Researcher: The target is MobC, a mobilisation protein from an unclassified Sphingomonas. Its site is a mostly helical surface, with hydrophobic side chains among charged and polar ones.

The target sequence: MPGQRGSETRQRQVMYTIRWSPEEAQRLEEIAAASGCGKADVLRRLIAYDHSRIIPTRELTQQIAAIGNNLNQIARSINQLRARADDRAASSGTLSQLQKAEGDFRHAYDEIVAIRTQMENWR

The starting minibinder, with two helices joined by a loop: MSEEERDERIRDLVFEYFDAFIDLYDSFQETIADGGRGVNELIDKVNSVARRYNEIIAEIRELLA

Predicted starting complex, target first:
């Protein structure tokens, strides 16, 4: 029974106020007219149908920023390892410091793989 | 720029960063496997990727402004 929500009890108890540009308002009116339903129903259908097409850009930016901060910290740590004379020779001190940084790097790598898998839904 | 073009640009920038990071991680592991040899080249690559990341995040924030 589509369209019977709200007739029995008030199912929609949360209200948001949204300001629209004239172009956005006209676009919404056109979609509603073409769909044969009200503007609120258009918005609800888009949330139900196309939620995966909206890039979660705030969350993505926060995740990328955290990974980037980790990369910047790694860069600061390993810049201290810059060999002045001969980086062709193995060094246990250099290797030890690289191995310490690898844990942080691996954590960031795992996060990237997880986010990349989520991004498949945006294609 | 349309919202669709903006979203596509953001997606492209994110994939570019992830690909660079994955390549850097591989180089990092190779340097470890080689006993730390070539660390200066690795350091240069880390710094290059970090600079590119800063550019990418700045562009994403501008696109979202």
């Amino acid at each position: 029974m589509p369209g019977q929500r709200g007739s029995e009890t008030r199912q929609r108890q949360v209200m948001y106020t949204i300001r629209w540009s004239p172009e956005e308002a006209q676009r919404l009116e056109e979609i509603a007219a073409a769909s044969g339903c009200g503007k609120a129903d258009v918005l609800r259908r888009l949330i139900a149908y196309d939620h995966s097409r909206i890039i979660p850009t705030r969350e993505l930016t926060q995740q990328i920023a955290a990974i980037g901060n980790n990369l910047n910290q790694i860069a600061r740590s390993i810049n201290q390892l810059r060999a002045r004379a001969d980086d062709r020779a193995a060094s246990s001190g250099t290797l030890s410091q690289l191995q310490k940084a690898e844990g942080d790097f691996r954590h960031a790598y795992d996060e990237i793989v997880a986010i990349r898998t989520q991004m498949e839904n945006w294609r | 720029m349309s919202e669709e073009e903006r979203d596509e640009r953001i997606r492209d920038l994110v994939f570019e960063y992830f690909d660079a990071f994955i390549d850097l991680y591989d180089s990092f592991q190779e340097t470890i496997a080689d006993g730390g040899r070539g660390v200066n080249e690795l350091i240069d690559k880390v710094n290059s990727v970090a600079r590119r990341y800063n550019e990418i995040i700045a562009e994403i924030r501008e696109l979202l402004a």

Modeller: All structures and binding outcomes discussed here are computed, not measured.

Researcher: Taking the starting design as the current lead, what does Val14Glu/Leu24Arg do in helix 1?

Modeller: It is predicted to be neutral. Glu14 keeps valine's contacts with target Ile64 and Met119 but loses Leu60, while Arg24 lies against target Phe105 as leucine did. The carbon stems of these charged side chains may substitute for the hydrophobic originals. Only improvements are carried forward, so the lead stays.

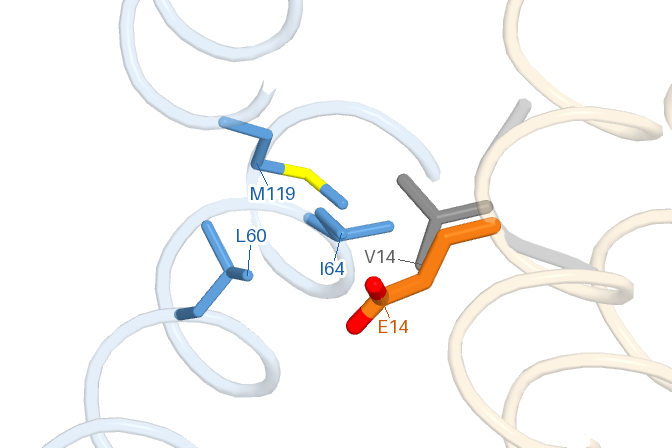
Val14Glu near target Leu60, Ile64 and Met119, with the old side chain gray, the new one orange and target residues blue. Only one of the repeated predictions is pictured each time, with dashes for its possible hydrogen bonds; some don't hold up in repeat predictions, and the text doesn't count them.

Researcher: What about Ile22Met/Ile43Val/Asp44Glu/Asn47Arg?

Modeller: That is a large predicted loss. In helix 2, the shorter Val43 gives up target Asn79 and Leu81. Arg47 retains the hydrogen bond to target Asn79 but brings positive charge near Arg82. Either could hurt, though neither is isolated. Glu44 preserves the salt bridge to that arginine, and Met22 adds target Ile112 and Val113.

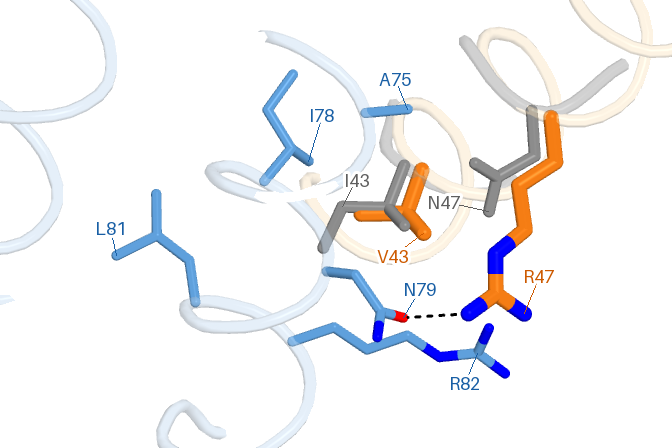
Ile43Val/Asn47Arg beside target Ile78, Asn79, Leu81 and Arg82.

Researcher: And Phe18Leu, midway along helix 1?

Modeller: Predicted affinity is about the same. Leucine meets target Ile112, Ile115 and Arg116 just as phenylalanine does, suggesting that this patch accepts a hydrophobic side chain without an aromatic ring.

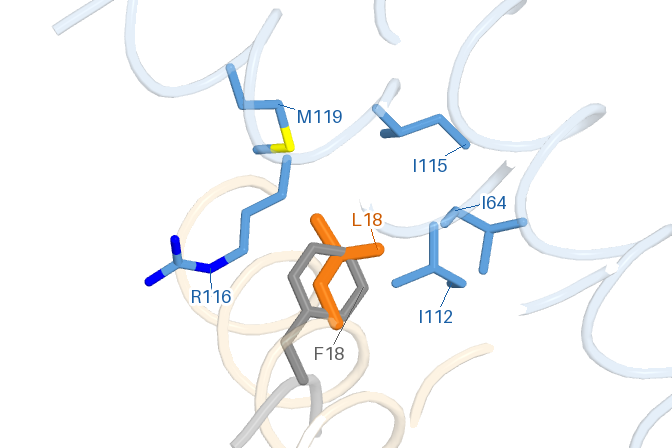
Phe18Leu with target Ile112, Ile115 and Arg116.

Researcher: How does Phe15His/Tyr17Arg/Phe28Met/Ile57Leu compare?

Modeller: It is computed to be strongly unfavorable. Binder position 15 loses target Arg116 and Met119, and position 17 loses Ile64 and Ile67, with neither finding a stable new partner. Met28 keeps target Glu102 and Phe105 but drops Leu98 and Ala101, while Leu57 settles against target Ala65. Thinner packing along helix 1 is a plausible cause, but no single mutation can be blamed.

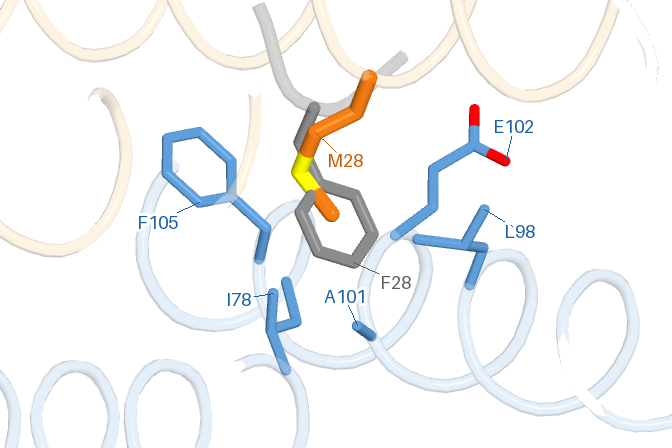
Phe28Met among target Leu98, Ala101, Glu102 and Phe105.

Researcher: What happens with Phe15Tyr?

Modeller: The mutant is level with the current lead by the score. Tyr15 stays against target Met119 and exchanges packing with Arg116 for a hydrogen bond to Arg123. The trade appears to be an even one.

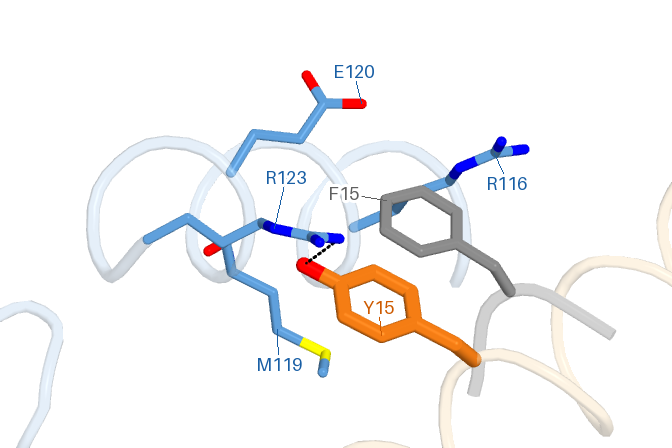
Phe15Tyr near target Arg116, Met119 and Arg123.

Researcher: And Val14Phe?

Modeller: It is predicted to be beneficial. The larger ring keeps target Leu60, Ile64 and Met119 and extends to Thr57 and Thr61, probably filling this largely nonpolar patch more fully than valine. Nearby, binder Tyr17 shifts from target Ile67 to Ile112. This mutant becomes the current lead.

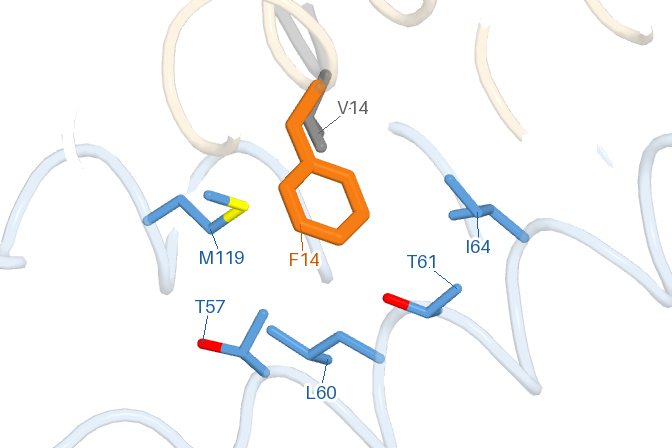
Val14Phe among target Thr57, Leu60, Thr61, Ile64 and Met119.

Researcher: What does Tyr17Asn/Ile60Thr do, with a mutation in each helix?

Modeller: It brings a predicted gain, and both mutations join the current lead. Asn17 gives up tyrosine's contact with target Ile112 and only grazes Ile64, while Thr60 meets target Thr61 as isoleucine did. Elsewhere, binder Phe18, Phe21 and Phe28 gain target Ile64, Leu71 and Ile74, respectively. Smaller side chains may let those rings settle closer, although the two mutations' effects cannot be separated.

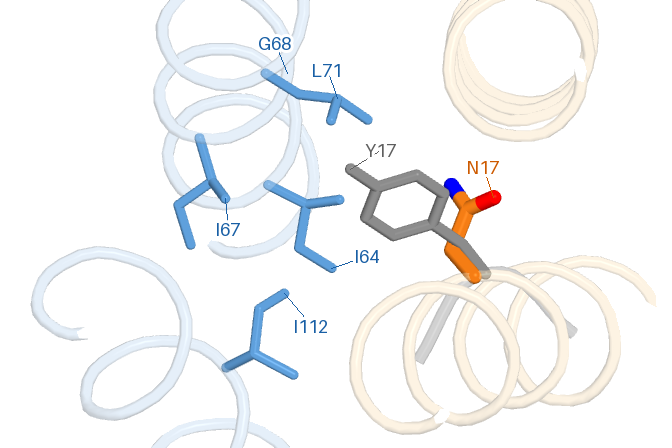
Tyr17Asn near target Ile64, Ile67 and Ile112.

Researcher: How does Ile22Val/Tyr25Asn/Ile43Leu/Tyr53Phe fare?

Modeller: Predicted affinity is far lower. Val22 loses target Val113 and only brushes Tyr109. Asn25 loses target Glu102, though it hydrogen-bonds to Arg106, and Leu43 loses target Leu81. Without a hydroxyl, Phe53 cannot make tyrosine's hydrogen bond to the backbone of target Ile64. These losses may add up, but their individual weights are unknown.

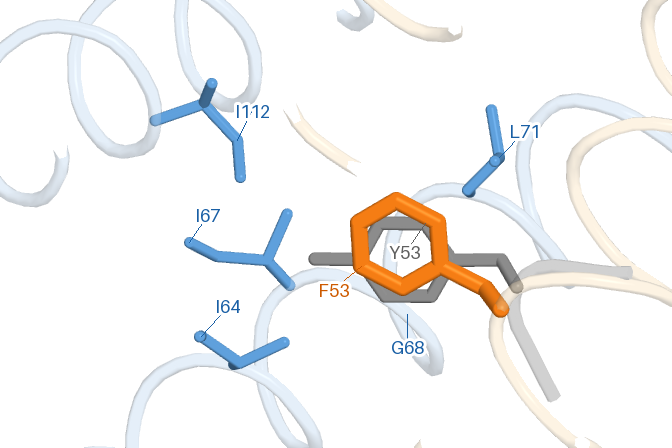
Tyr53Phe beside target Ile64, Ile67, Gly68, Leu71 and Ile112.

Researcher: What about Gly36Ala in the loop?

Modeller: It is computed to be neutral. Glycine skims target Ala90, Leu95 and Leu98, whereas alanine rests against Leu95. That small nonpolar contact seems insufficient to matter by itself.

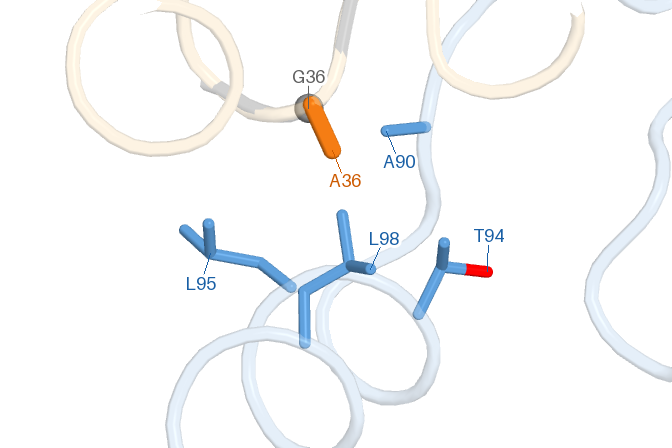
Gly36Ala near target Ala90, Thr94, Leu95 and Leu98.

Researcher: And Ile57Met in helix 2?

Modeller: There is no clear predicted gain or loss. Methionine keeps isoleucine's contacts with target Ile64 and Ala65 and also reaches Thr61. Either hydrophobic side chain appears adequate here, and isoleucine stays.

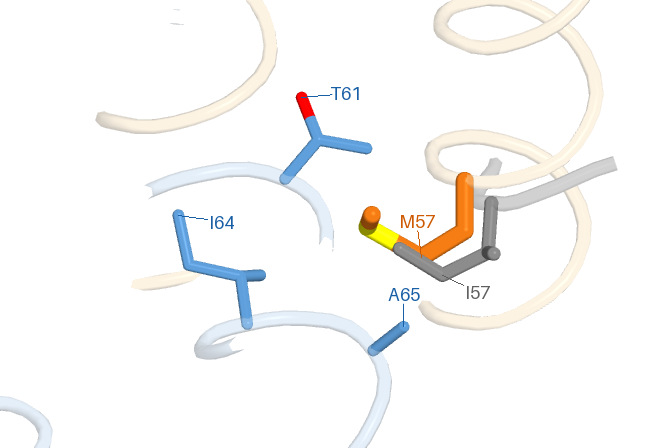
Ile57Met with target Thr61, Ile64 and Ala65.

Researcher: What comes of Ile43Met/Val46Tyr in the same helix?

Modeller: It is inferior by the score. Met43 loses target Asn79. Tyr46 keeps target Ala75 and Ile78, adds Leu71, Ile74 and Phe105, and hydrogen-bonds to the Leu71 backbone. However, binder Phe18 loses target Ile64, and binder Phe21 loses Ile67 and Ala108. The bulky tyrosine may gain its contacts at the expense of helix 1, though the methionine could also contribute.

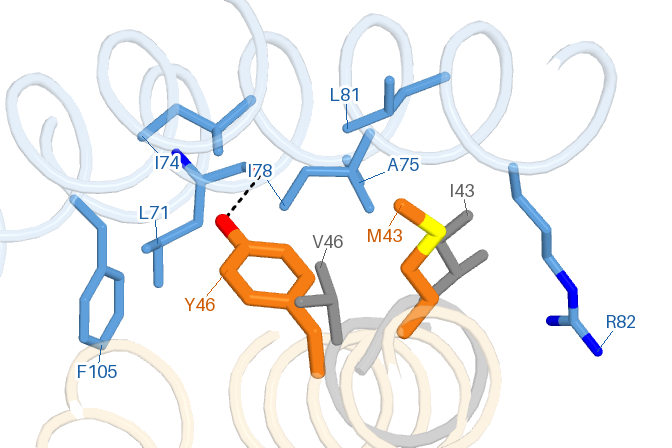
Ile43Met/Val46Tyr among target Leu71, Ile74, Ile78, Arg82 and Phe105.

Researcher: How about Phe18Arg?

Modeller: That is predicted to be deleterious. Phenylalanine touches target Ile64, Ile112, Ile115, Arg116 and Met119, while arginine retains only Arg116, a like charge. Binder Asp19 also loses its salt bridge to that residue. Lost hydrophobic packing and charge repulsion probably both count against it.

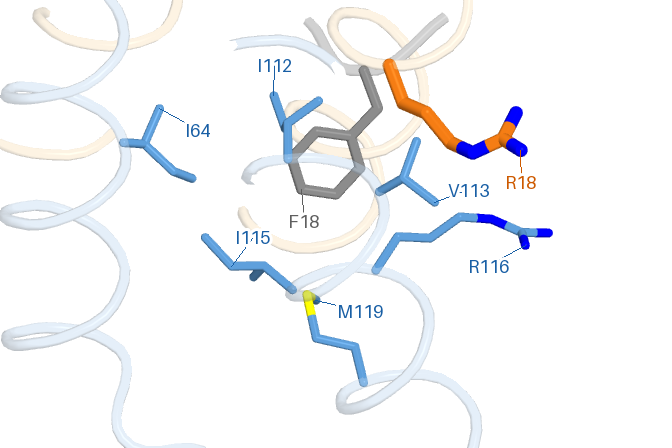
Phe18Arg near target Ile64, Ile112, Ile115, Arg116 and Met119.

Researcher: And the pair Gly36Ala/Tyr53Trp?

Modeller: Predicted affinity is essentially unchanged. Trp53 preserves tyrosine's packing and its hydrogen bond to the target Ile64 backbone, and adds Ile67 and Ile112. Binder Phe21 loses target Leu71, and Ala36 makes only glancing contacts. Tryptophan may be an adequate replacement because it too combines a ring with a hydrogen-bond donor.

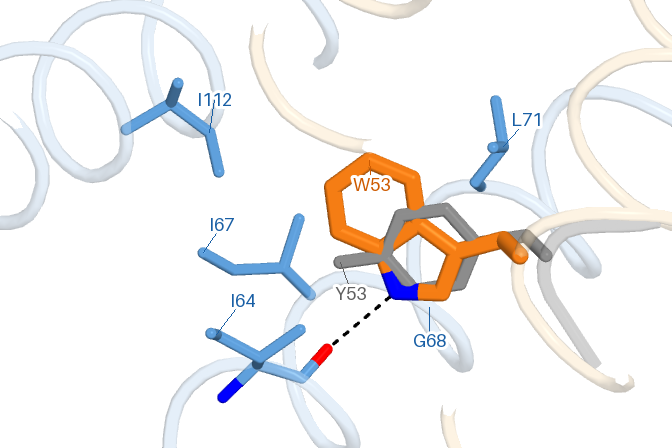
Tyr53Trp beside target Ile64, Ile67, Gly68, Leu71 and Ile112.

Researcher: What does Asp7Ser/Phe28Tyr/Ala50Leu/Ile57Glu give?

Modeller: A predicted loss. Tyr28 hydrogen-bonds to the target backbone at Leu98 and Glu102 but leaves Ile74, Ile78 and Ala101. Glu57 loses target Ala65 and puts a charge by the nonpolar Ile64. Leu50 adds target Asn72, and binder position 7 remains peripheral. The new hydrogen bonds may not repay the lost hydrophobic contacts, but no one cause is isolated.

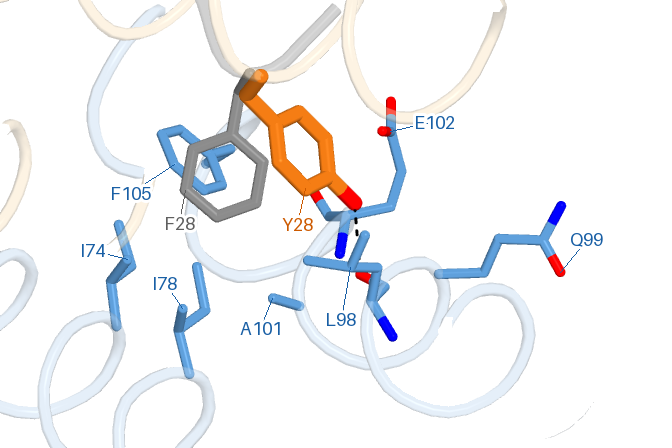
Phe28Tyr among target Ile74, Ile78, Leu98, Glu102 and Phe105.

Researcher: What about Tyr25Val in helix 1?

Modeller: It is predicted to be neutral. Valine loses the hydrogen bond to target Glu102 and the packing against Glu102 and Arg106, yet still meets Phe105 and Tyr109. This suggests that tyrosine's polar contacts are dispensable.

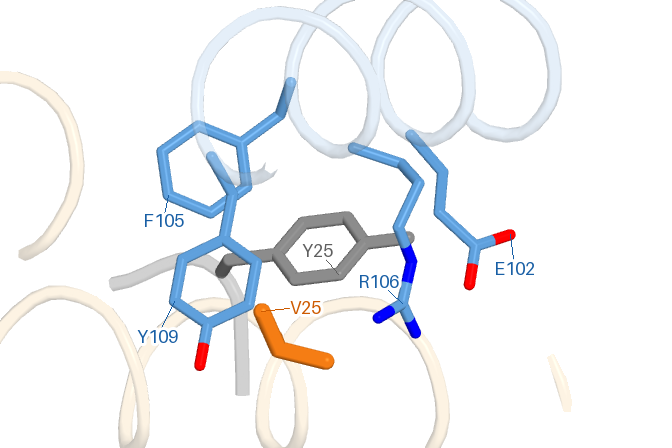
Tyr25Val with target Glu102, Phe105, Arg106 and Tyr109.

Researcher: How does Asp7Glu/Phe14Gln/Phe21Tyr/Tyr25Glu compare?

Modeller: By the score, it roughly equals the current lead. Glu7 has no lasting partner, and Gln14 loses target Leu60 and Thr61. Tyr21 keeps phenylalanine's contacts and adds a hydrogen bond to the backbone of target Phe105. Glu25 forms a salt bridge with target Arg106 but sits near the like-charged Glu102. Gains and losses may cancel, so each mutation need not be neutral alone.

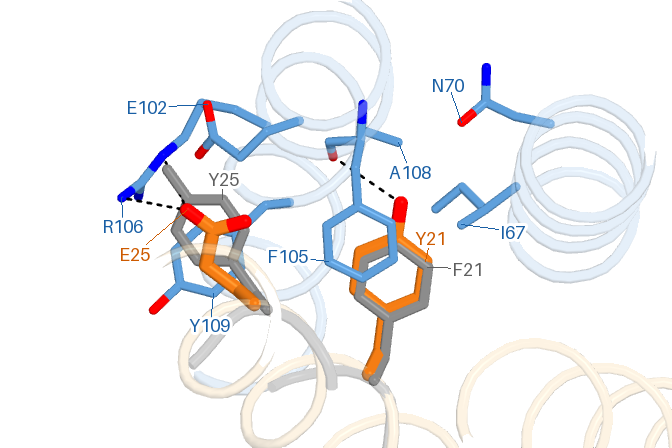
Phe21Tyr/Tyr25Glu near target Ile67, Glu102, Phe105, Arg106 and Tyr109.

Researcher: And Arg11Val/Gly36Ala/Val46Thr/Glu62Arg?

Modeller: This mutant is computed to be favorable and becomes the current lead. Val11 contacts target Met119, whereas arginine lay against Trp122. Ala36 rests on target Leu95, Thr46 keeps valine's contacts with target Ala75 and Ile78, and binder position 62 has no consistent partner either way. The contacts do not clearly explain the gain. Gly36Ala alone is neutral, which points to the other mutations or the combination.

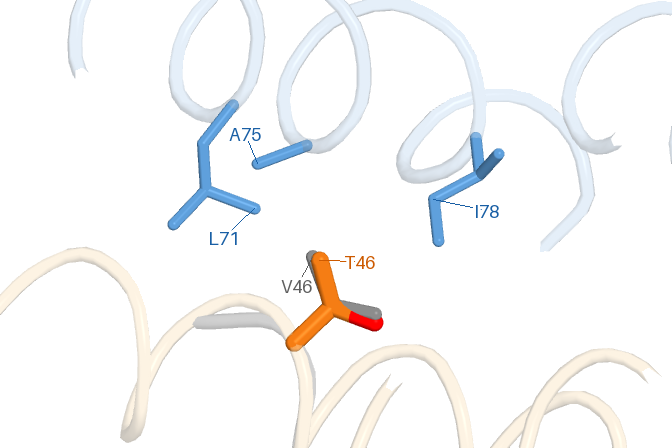
Val46Thr beside target Leu71, Ala75 and Ile78.

Researcher: What happens with Phe18Asp?

Modeller: Predicted affinity is lower. The short, charged aspartate keeps only target Ile112, losing Ile64, Ile115, Arg116 and Met119. Binder Val11, Phe21 and Phe28 also lose contacts, while the binder's N-terminal end meets target Arg45 and Tyr49, outside the site. With leucine tolerated in the starting design and both charges unfavorable, position 18 appears to need hydrophobic bulk.

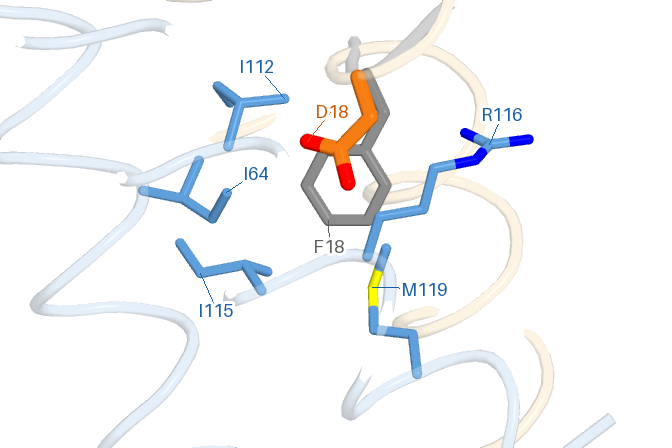
Phe18Asp near target Ile64, Ile112, Ile115, Arg116 and Met119.

Researcher: And Ile32Leu, near the end of helix 1?

Modeller: The predicted effect is neutral, so isoleucine stays. Both isomers lie against target Leu98, Gln99 and Glu102, and the placement of the branch seems to matter little.

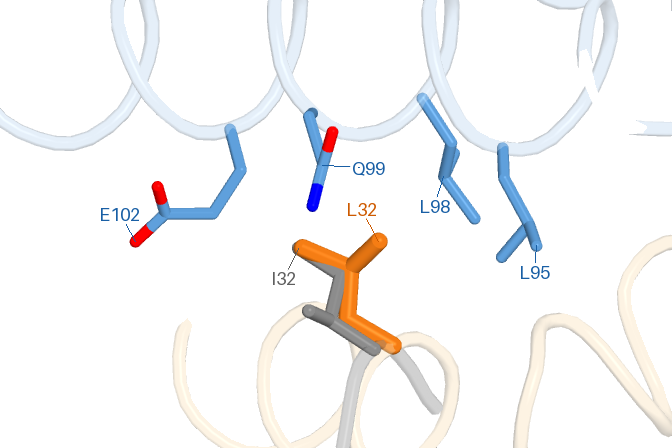
Ile32Leu with target Leu95, Leu98, Gln99 and Glu102.

Researcher: Which design is best overall?

Modeller: The current lead, carrying Arg11Val/Val14Phe/Tyr17Asn/Gly36Ala/Val46Thr/Ile60Thr/Glu62Arg. It is far superior to the start by the score, and its interface is predicted with confidence.

Its sequence: MSEEERDERIVDLFFENFDAFIDLYDSFQETIADGARGVNELIDKTNSVARRYNEIIAETRRLLA

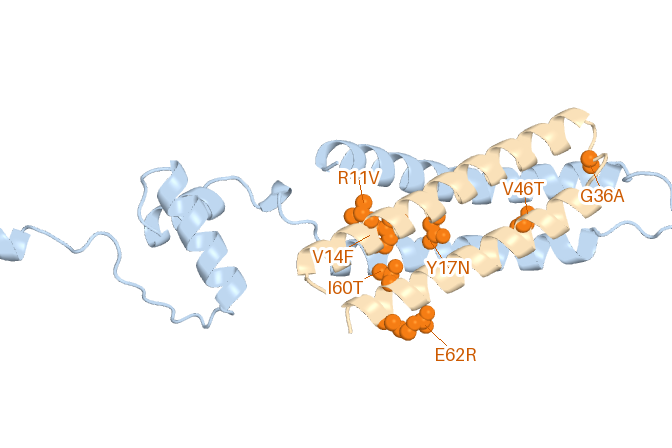
The final complex, with the target pale blue, the binder pale orange and side chains that differ from the start as orange spheres.

Researcher: What does this target want from a binder?

Modeller: The predictions favor a hydrophobic stripe along helix 1. Binder Phe14 covers target Leu60, Ile64 and Met119, and is the only single mutation with a predicted gain. Binder Phe15 lies against target Arg116 and Met119, and position 18 needs a sizeable nonpolar side chain facing Ile112 and Ile115. Binder Phe21 and Phe28 both meet target Phe105. Positions 25 and 32 of the binder tolerate some variation, and 17 needs no ring.

On helix 2, the favored design has Ile43 against target Ile78 and Leu81, and a compact side chain at 46. Binder Asp44 pairs with target Arg82, binder Asn47 hydrogen-bonds to target Asn79, and an aromatic hydrogen-bond donor at 53 reaches the target Ile64 backbone. Support for these choices comes from contacts and combined mutations, so it is less certain.

The clearest thing to avoid is a charge at binder position 18. More tentatively, the predictions disfavor a bulky ring at 46, positive charge near target Arg82, and trimming several packing residues together. They favor added contacts that leave the hydrophobic stripe seated against the target.